# Designing an antibody Fv against a Bacteriovoracaceae CoA-binding protein

The target, a CoA-binding protein from Bacteriovoracaceae (possibly one domain of it): MKVVVFGYSENPERYSNMAANLLHDYKHEVVTINPRQEEELKKINTTFHTLTLYVNPQISDKYQDLLLSSKPKRVIFNPGTENPALEKKFEAQGAEVVIGCTLVMLRTQQFD

The starting Fv, numbered sequentially along each chain: VH: EVQLQQSGPELVQPGASVKISCKTSGYSILSFFMHWVKQSHGKSLEWIGGIYASFDLLSYKQSFKDKATLTVDKSSSTAYMELNSLTSEDSAVYYCATDEHGYWGQGTLVTVSA VL: DILLTQSPAILSVSPGERVSFSCRASQSVEKFLHWFQQRINGSPRLLIEYVKYRASGIPSRFSGSGSGTDFTLTINSVESEDIADYYCQQILGYTATFGSGTKLEIK

Folding the sequences together gives this model.
Amino acid sequence: MKVVVFGYSENPERYSNMAANLLHDYKHEVVTINPRQEEELKKINTTFHTLTLYVNPQISDKYQDLLLSSKPKRVIFNPGTENPALEKKFEAQGAEVVIGCTLVMLRTQQFD
Amino acid sequence: EVQLQQSGPELVQPGASVKISCKTSGYSILSFFMHWVKQSHGKSLEWIGGIYASFDLLSYKQSFKDKATLTVDKSSSTAYMELNSLTSEDSAVYYCATDEHGYWGQGTLVTVSA
Amino acid sequence: DILLTQSPAILSVSPGERVSFSCRASQSVEKFLHWFQQRINGSPRLLIEYVKYRASGIPSRFSGSGSGTDFTLTINSVESEDIADYYCQQILGYTATFGSGTKLEIK
Repeated sequence: MKVVVFGYSENPERYSNMAANLLHDYKHEVVTINPRQEEELKKINTTFHTLTLYVNPQISDKYQDLLLSSKPKRVIFNPGTENPALEKKFEAQGAEVVIGCTLVMLRTQQFD
Repeated sequence: EVQLQQSGPELVQPGASVKISCKTSGYSILSFFMHWVKQSHGKSLEWIGGIYASFDLLSYKQSFKDKATLTVDKSSSTAYMELNSLTSEDSAVYYCATDEHGYWGQGTLVTVSA
Repeated sequence: DILLTQSPAILSVSPGERVSFSCRASQSVEKFLHWFQQRINGSPRLLIEYVKYRASGIPSRFSGSGSGTDFTLTINSVESEDIADYYCQQILGYTATFGSGTKLEIK
């Protein structure tokens, strides 16, 4: 499926980098967005299935309108990204909200 | 930062049961595939089982399927392991640990006295 | 069940020496292998995730390599604080397994 990794880092020791690589290894189409690079935000203007968040709540609040307008079918809140208000807003749109770790979901066959 | 805080040491009689708690703070327990590990004195680490509460996924090492019961209370962000029918062979330190990120509890000493 | 065999059981080295720890799996675990350090009276401490990625706060003298069934943890220059037991762990799928451990001693 097509997956947006929001909060991507080029540093291979970061979990968002590992997640993007494992998603690719499992044959998903991956769109990576580093929100510190404003020009990358335009990448979210695509049809995709899953949004996986690797940003803290301060950053997800800052971009909440962008994230909500992207209309994902599923949103994954990875460890440290929990944002109850935003979780409820995604649920109100009809998205599946998951509190979990994308790497573990892939390894345990819980991602598909 | 994430902490896994385990309940205190237990001194119990043979045949009894014990329930060890592991409270997650910092992050949600739902984020983790939580594992339980046994370490007898002077011995290596032995995996008991794990629970991934977000997906109702429960897995046990075969030798522990009738010994251990793993549960999670999502509202208190606390994982539990119950050990039944205790014998002296169950005397050990028991750890909770996350699959990812490598967070470990401080350990819970269980001593089964004759 | 996947068996992890660590060898040797005891490594005895001098400070500043390079040391390598071996972990062999009975079947492929792909790259789903972690390394842990356990000092006396301590909880295990994550050193390396997914074969080669150092955990936060781990000194650069620690490195990992391998794939499939054969894995190596290396300390490039042993320090006295590295006296500990070292375990590999596989995390493929729904189960986990630990190796038997290797004790590091200083001569």

All structures and binding effects here are computed predictions, not measurements.

## 1. Heavy-chain 31 and light-chain 32

Problem: Heavy-chain S31 (CDR-H1) touches target P79 and hydrogen-bonds to E82, while light-chain F32 (CDR-L1) rests against target L22 and R107. What happens with S to N at position 31 and F to L at position 32?

Solution: The pair is predicted to be harmless, and the starting design remains the baseline. N31 adds a hydrogen bond to the target's G100 backbone, while L32 loses L22. Gain and loss may cancel.

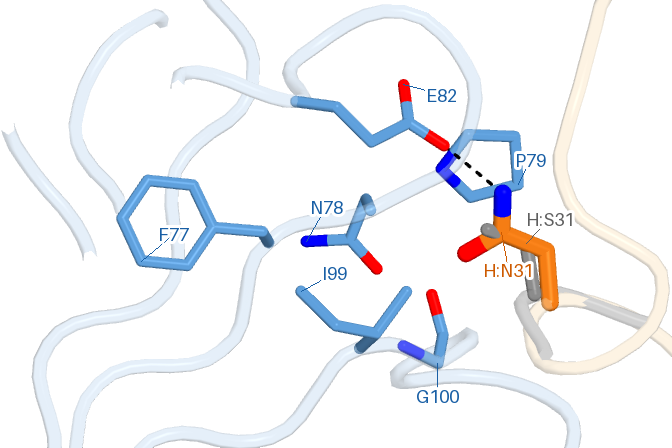
Heavy-chain S to N at position 31 near target P79, E82 and G100, with old side chains gray, new ones orange and target residues blue. Dashes in these pictures mark polar contacts in a single prediction; the text follows the consensus of the predictions, so the two can differ.

## 2. Light-chain 53 and 91

Problem: Light-chain Y53 (CDR-L2) lies against target P12 and M18. Light-chain I91 (CDR-L3) contacts target R107 and hydrogen-bonds to it through the backbone. How do Y to F at position 53 and I to L at position 91 fare?

Solution: Predicted binding is stronger, and this candidate becomes the baseline. F53 also reaches target E13, L91 retains its contacts, and heavy-chain F55 gains target V98. Dropping a hydroxyl may suit the nonpolar P12 and M18, though neither substitution is tested alone.

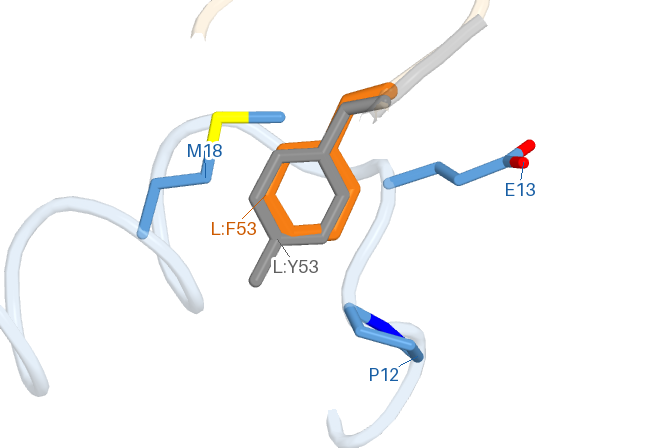
Light-chain Y to F at position 53, with target P12, E13 and M18.

## 3. Heavy-chain 31 and light-chain 91

Problem: Heavy-chain S31 meets target P79 and E82, and light-chain L91 meets target R107. What follows from S to Y at position 31 and L to D at position 91?

Solution: The candidate ranks lower and is dropped. Y31 spreads onto target N78, I99 and G100, and D91 forms a salt bridge with R107, but heavy-chain F33 loses target V104. Crowding at 31 or partial burial of the acid may outweigh the gains.

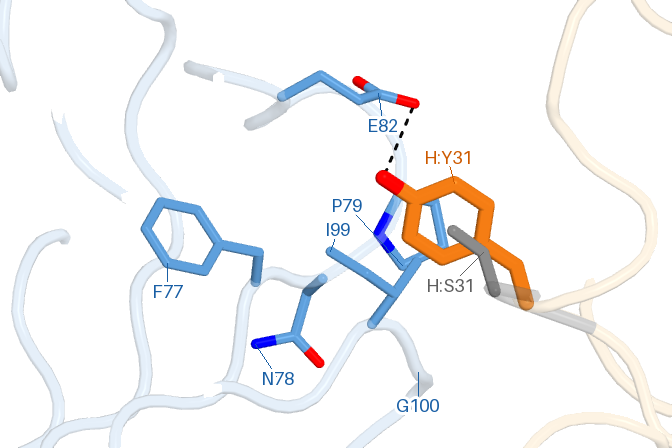
Heavy-chain S to Y at position 31, with target N78, P79, E82, I99 and G100.

## 4. Light-chain 50 and 91

Problem: Light-chain Y50 (CDR-L2) covers target M18 and L103, and light-chain L91 sits against target R107. What do Y to E at position 50 and L to H at position 91 do?

Solution: They are predicted to be very harmful, so the baseline stays. No reliable binding arrangement emerges. Plausibly, a charge is a poor replacement for a ring on hydrophobic helix residues, though H91 may contribute.

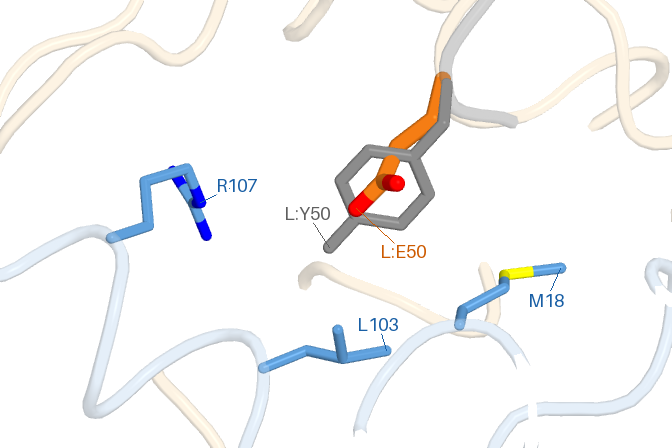
Light-chain Y to E at position 50, overlaid on the baseline pose near target M18 and L103.

## 5. Heavy-chain 52 and 100

Problem: Heavy-chain Y52 (CDR-H2) touches target V104 and hydrogen-bonds to the C101 backbone. Heavy-chain E100 (CDR-H3) contacts target Y15, C101 and L103. What comes of Y to D at position 52 and E to Q at position 100?

Solution: Predicted affinity falls sharply, and both are discarded. The modelled complex is too uncertain to show contacts. An acid beside nonpolar V104 may be costly, as may removing the charge at 100.

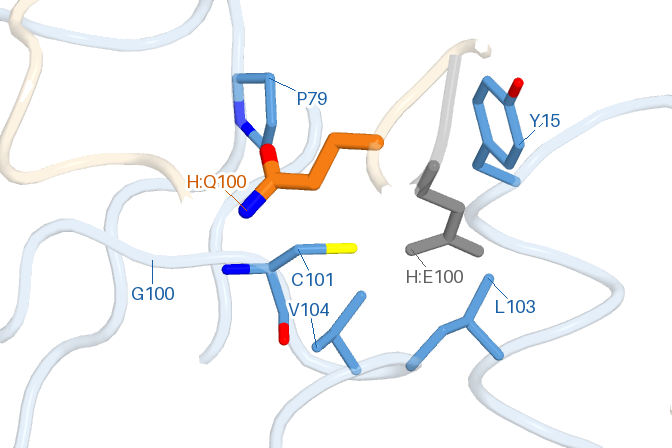
Heavy-chain E to Q at position 100, overlaid on the baseline pose near target Y15, C101 and L103.

## 6. Heavy-chain 52 and 57

Problem: In CDR-H2, heavy-chain Y52 meets target C101 and V104, and heavy-chain L57 touches target T108. What is the effect of Y to W at position 52 and L to F at position 57?

Solution: Predicted binding is much weaker, and the baseline holds. W52 contacts V104 and M105 but loses the hydrogen bond, while F57 leaves T108 and only grazes Q110. The larger side chains probably fit this helix poorly.

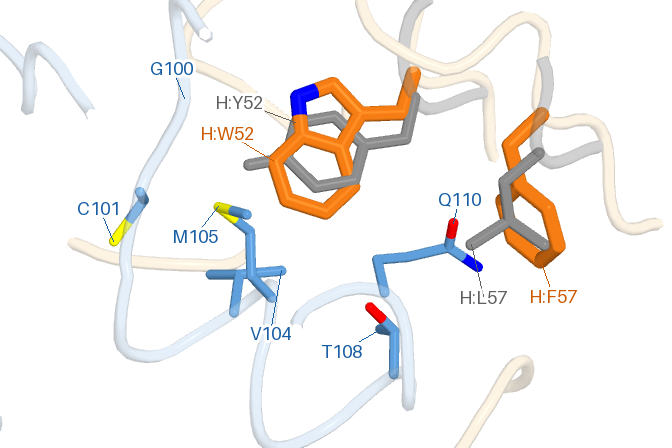
Heavy-chain Y to W at position 52 and L to F at position 57, with target V104, M105, T108 and Q110.

## 7. Heavy-chain 31 and light-chain 91

Problem: With heavy-chain S31 against target P79 and E82 and light-chain L91 against target R107, how do S to R at position 31 and L to F at position 91 compare?

Solution: The candidate ranks far lower and is set aside. R31 forms a salt bridge with E82 and hydrogen-bonds to the target's F77 backbone, and F91 still holds R107. Heavy-chain Y27 loses P79, hinting that added bulk displaces neighbours, but the contacts hardly explain so large a drop.

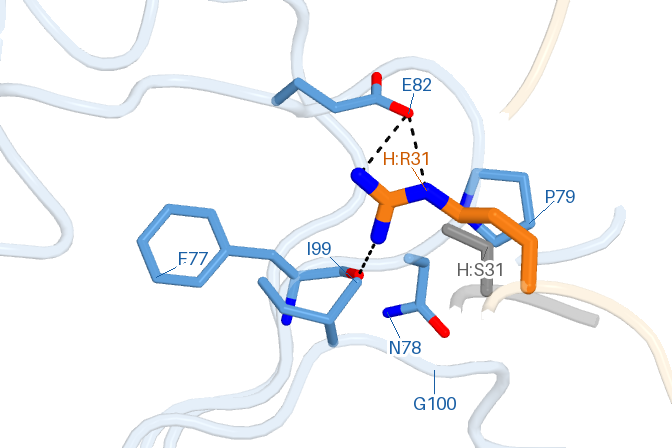
Heavy-chain S to R at position 31, with target F77, P79 and E82.

## 8. Heavy-chain 31 and light-chain 91

Problem: Heavy-chain S31 still contacts target P79 and E82, and light-chain L91 target R107. What about S to F at position 31 with L to D at position 91?

Solution: The pair is expected to hurt and is not kept. F31 covers the same residues as Y31 without the E82 hydrogen bond, D91 bridges to R107, and heavy-chain F33 again loses target V104. The resemblance to candidate 3 suggests the hydroxyl matters little, leaving the ring or D91 as suspects.

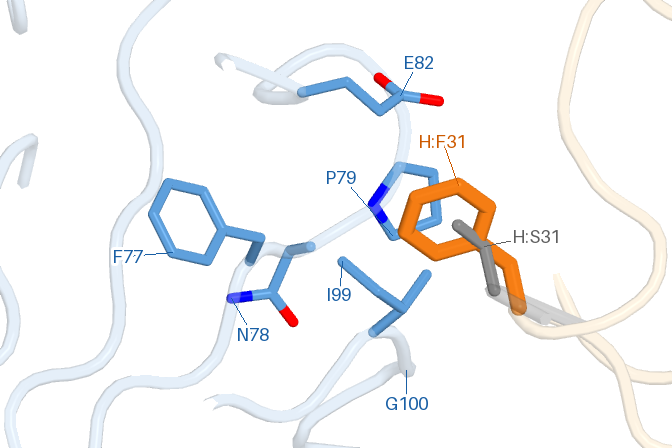
Heavy-chain S to F at position 31, with target N78, P79, E82, I99 and G100.

## 9. Heavy-chain 99 and light-chain 94

Problem: Heavy-chain D99 (CDR-H3) forms a salt bridge with target R107, and light-chain Y94 (CDR-L3) touches target T108. What results from D to E at position 99 and Y to T at position 94?

Solution: Predicted affinity rises, giving a new baseline. E99 keeps the bridge and also presses against target V104 and R107, while T94 maintains the T108 contact. Heavy-chain E100 trades target L103 for P79. The longer acid may fill the space better, although T94 could share the credit.

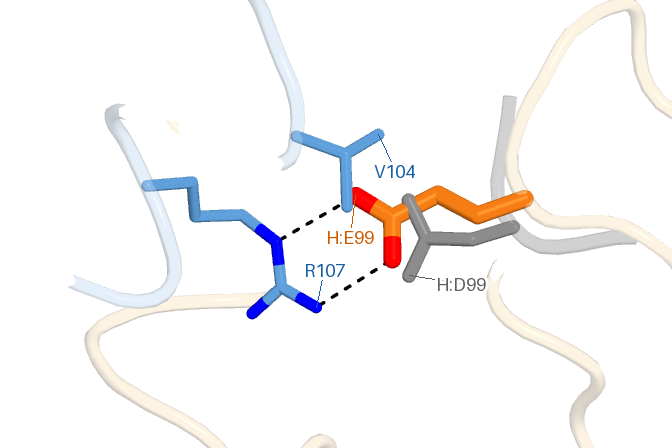
Heavy-chain D to E at position 99, with target V104 and R107.

## 10. Heavy-chain 99 and 101

Problem: In CDR-H3, heavy-chain E99 engages target V104 and R107, and heavy-chain H101 touches target Y15. How does the design respond to E to P at position 99 and H to F at position 101?

Solution: Predicted binding is far weaker, so neither is retained. The model finds no dependable placement. Proline cannot form the salt bridge and may distort the loop, while phenylalanine lacks histidine's polar groups.

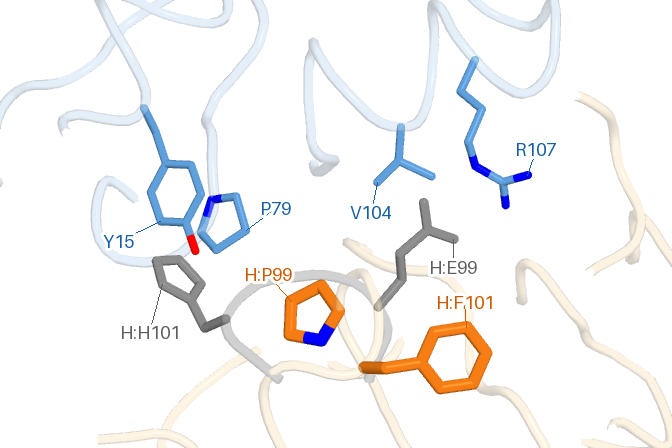
Heavy-chain E to P at position 99 and H to F at position 101, overlaid on the baseline pose near target Y15, V104 and R107.

## 11. Heavy-chain 30 and 31

Problem: In CDR-H1, heavy-chain L30 touches target I99, and heavy-chain S31 meets target P79 and E82. What happens with L to K at position 30 and S to P at position 31?

Solution: The pair is predicted to be helpful and joins the baseline. K30 still touches I99. P31 gives up the E82 hydrogen bond but nestles against P79, I99 and G100, and heavy-chain Y52 gains target M105. Compact proline may fill this spot while steadying the loop.

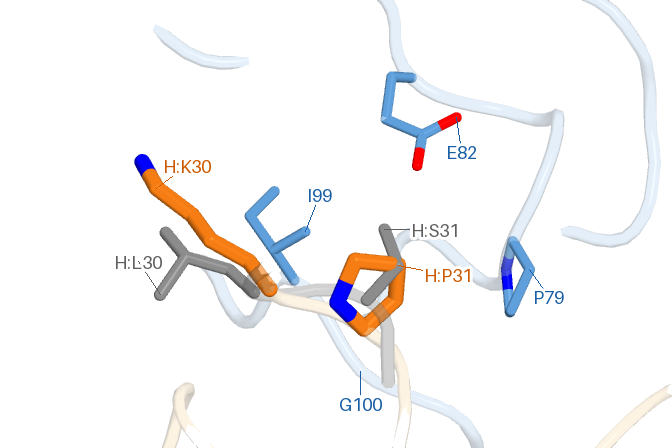
Heavy-chain L to K at position 30 and S to P at position 31, with target P79, E82, I99 and G100.

## 12. Heavy-chain 55 and light-chain 91

Problem: Heavy-chain F55 (CDR-H2) contacts target V98, M105 and Q110, and light-chain L91 holds target R107. What do F to W at position 55 and L to F at position 91 bring?

Solution: They are expected to hurt badly, and the baseline stands. W55 loses Q110, F91 loses the backbone hydrogen bond, and nearby heavy-chain contacts with target V104, M105 and T108 lapse. Extra bulk probably shifts the fit. F91 also appears in the poorly ranked candidate 7, but never alone.

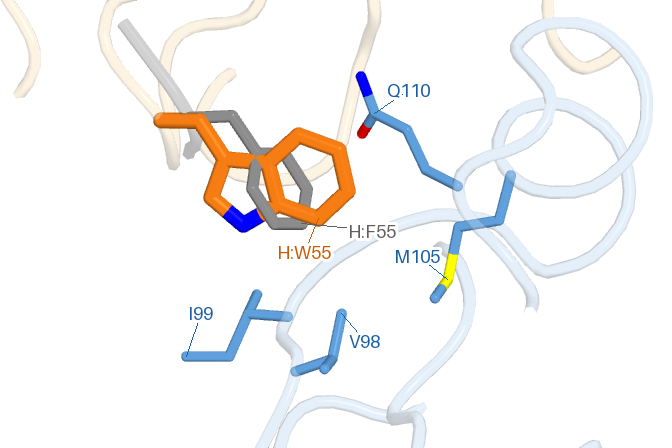
Heavy-chain F to W at position 55 near target V98, M105 and Q110, with the baseline binder overlaid on the candidate's pose.

## 13. Heavy-chain 31 and light-chain 92

Problem: Heavy-chain P31 touches target P79, I99 and G100, while light-chain L92 (CDR-L3) has no lasting target contact. How do P to S at position 31 and L to V at position 92 fare?

Solution: Predicted affinity falls, so both are dropped. S31 regains the E82 hydrogen bond but loses I99 and G100, and V92 merely brushes target R107. Close packing at 31 may be worth more than that bond.

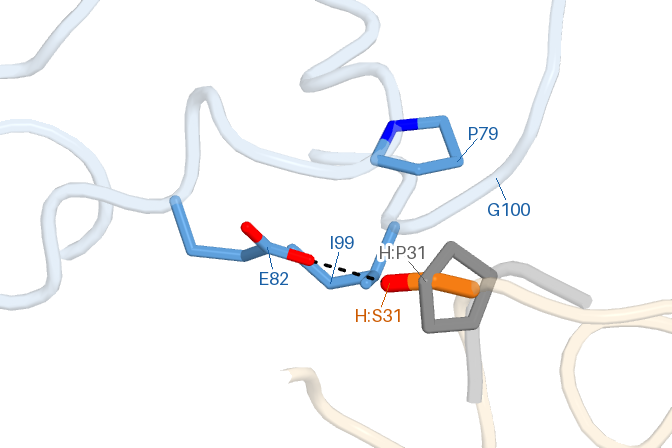
Heavy-chain P to S at position 31, with target P79, E82, I99 and G100.

## 14. Heavy-chain 31 and light-chain 30

Problem: Heavy-chain P31 sits against target P79, I99 and G100, and light-chain E30 (CDR-L1) grazes target Y26. What follows from P to S at position 31 and E to G at position 30?

Solution: This candidate ranks lower, leaving the baseline in place. S31 behaves as before, G30 makes no steady contact, and heavy-chain Y52 loses target M105. A similar drop with a different partner substitution suggests that proline matters.

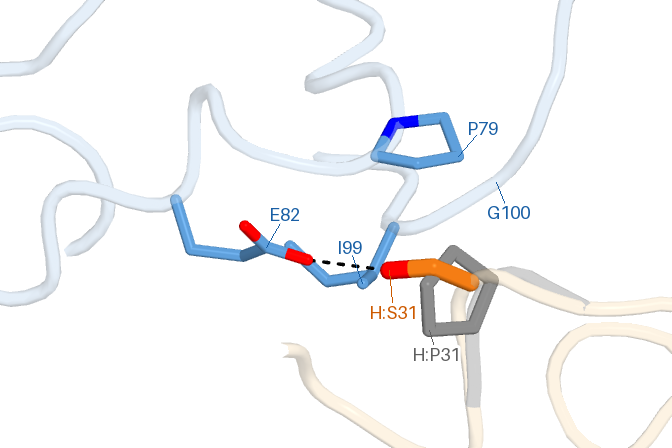
Heavy-chain P to S at position 31, beside target P79, E82, I99 and G100.

## 15. Heavy-chain 31 and light-chain 30

Problem: With heavy-chain P31 on target P79, I99 and G100 and light-chain E30 just reaching target Y26, what comes of P to L at position 31 and E to F at position 30?

Solution: The pair is predicted to be very harmful and is discarded. L31 touches P79, E82 and I99 but misses G100, and F30 finds no stable partner. Heavy-chain F32 loses P79, and heavy-chain E100 loses target Y15. Shape at 31 seems to count for more than hydrophobicity alone.

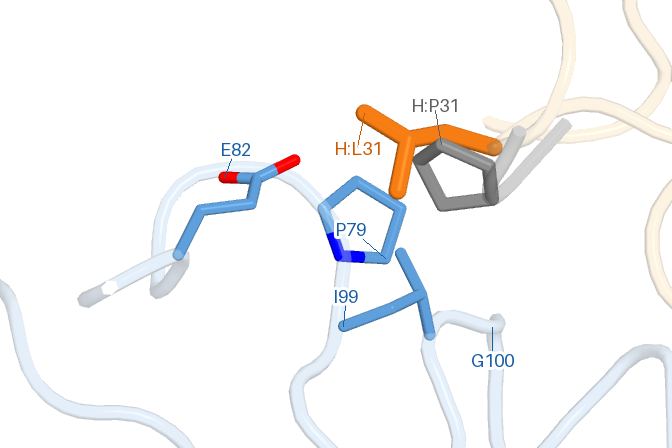
Heavy-chain P to L at position 31, with target P79, E82, I99 and G100.

## 16. Heavy-chain 52 and light-chain 49

Problem: Heavy-chain Y52 contacts target V104, M105 and the C101 backbone. Light-chain E49, in the framework, hydrogen-bonds to target Y15. What do Y to N at position 52 and E to A at position 49 do?

Solution: Predicted binding is about the same, and the baseline is kept. N52 has no persistent contact, and A49 only skims target M18. The contacts do not explain this tolerance, which suggests neither original side chain is essential.

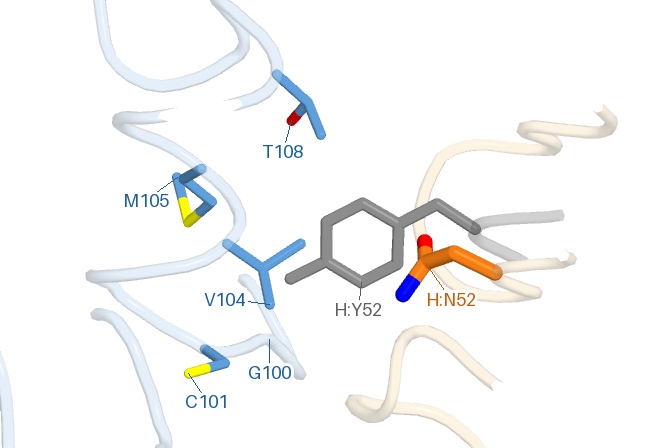
Heavy-chain Y to N at position 52, with target C101, V104 and M105.

## 17. Heavy-chain 27 and light-chain 54

Problem: Heavy-chain Y27 (CDR-H1) touches target G80, and light-chain R54 (CDR-L2) forms a salt bridge with target E13. What is the effect of Y to E at position 27 and R to K at position 54?

Solution: The pair is predicted to be harmless but is not adopted. K54 preserves the bridge, while E27 lies near the like-charged target E82. Solvent exposure may soften that repulsion.

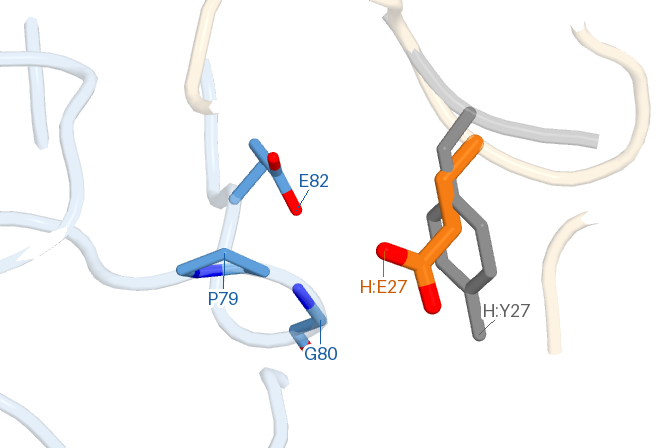
Heavy-chain Y to E at position 27, with target P79, G80 and E82.

## 18. Heavy-chain 30 and light-chain 50

Problem: Heavy-chain K30 touches target I99, and light-chain Y50 covers target M18 and L103. How do K to G at position 30 and Y to K at position 50 fare?

Solution: Predicted affinity falls steeply, and the baseline stays. No trustworthy complex is modelled. Together with candidate 4, this suggests the hydrophobic patch disfavors either charge at 50, although glycine may also loosen CDR-H1.

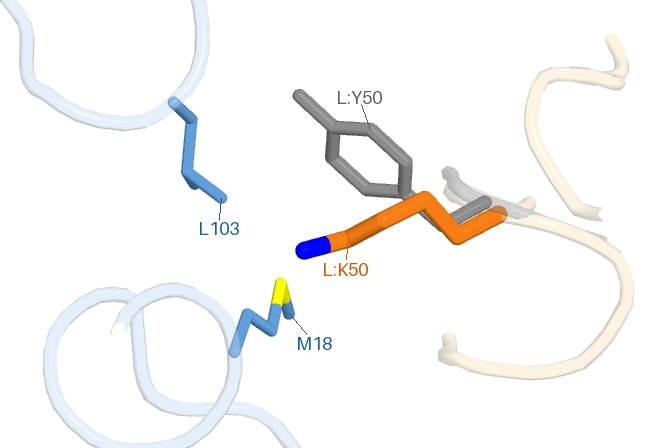
Light-chain Y to K at position 50, overlaid on the baseline pose near target M18 and L103.

## The final design and what the target wants

Candidate 11 is the best overall, ranking far higher than the start with a confidently predicted interface. It carries heavy-chain K30, P31 and E99 and light-chain F53, L91 and T94.

Its sequence: VH: EVQLQQSGPELVQPGASVKISCKTSGYSIKPFFMHWVKQSHGKSLEWIGGIYASFDLLSYKQSFKDKATLTVDKSSSTAYMELNSLTSEDSAVYYCATEEHGYWGQGTLVTVSA VL: DILLTQSPAILSVSPGERVSFSCRASQSVEKFLHWFQQRINGSPRLLIEYVKFRASGIPSRFSGSGSGTDFTLTINSVESEDIADYYCQQLLGTTATFGSGTKLEIK

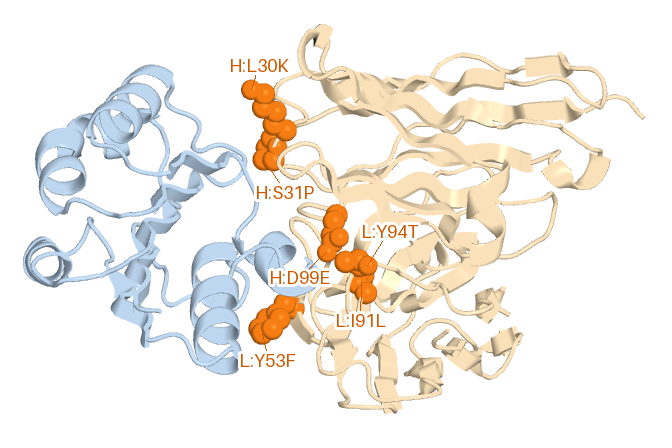
The whole final complex, target pale blue and binder pale orange, with side chains that differ from the start as orange spheres.

Since substitutions come in pairs, preferences at single positions are inferences. Around target R107, the predictions favor an acid at heavy-chain 99, with glutamate in the best design, and an aliphatic residue at light-chain 91. Against target P79, I99 and G100, they favor compact proline at heavy-chain 31.

The target's nonpolar patches appear to suit aromatic rings: light-chain Y50 on M18 and L103, light-chain F53 on P12 and M18, and heavy-chain F55 on V98 and M105. Either arginine or lysine at light-chain 54 can pair with target E13.

The predictions argue against charge at light-chain 50, proline at heavy-chain 99, large side chains at heavy-chain 31, added bulk in CDR-H2, and rings or an acid at light-chain 91. Overall, they favor a snug fit over extra salt bridges.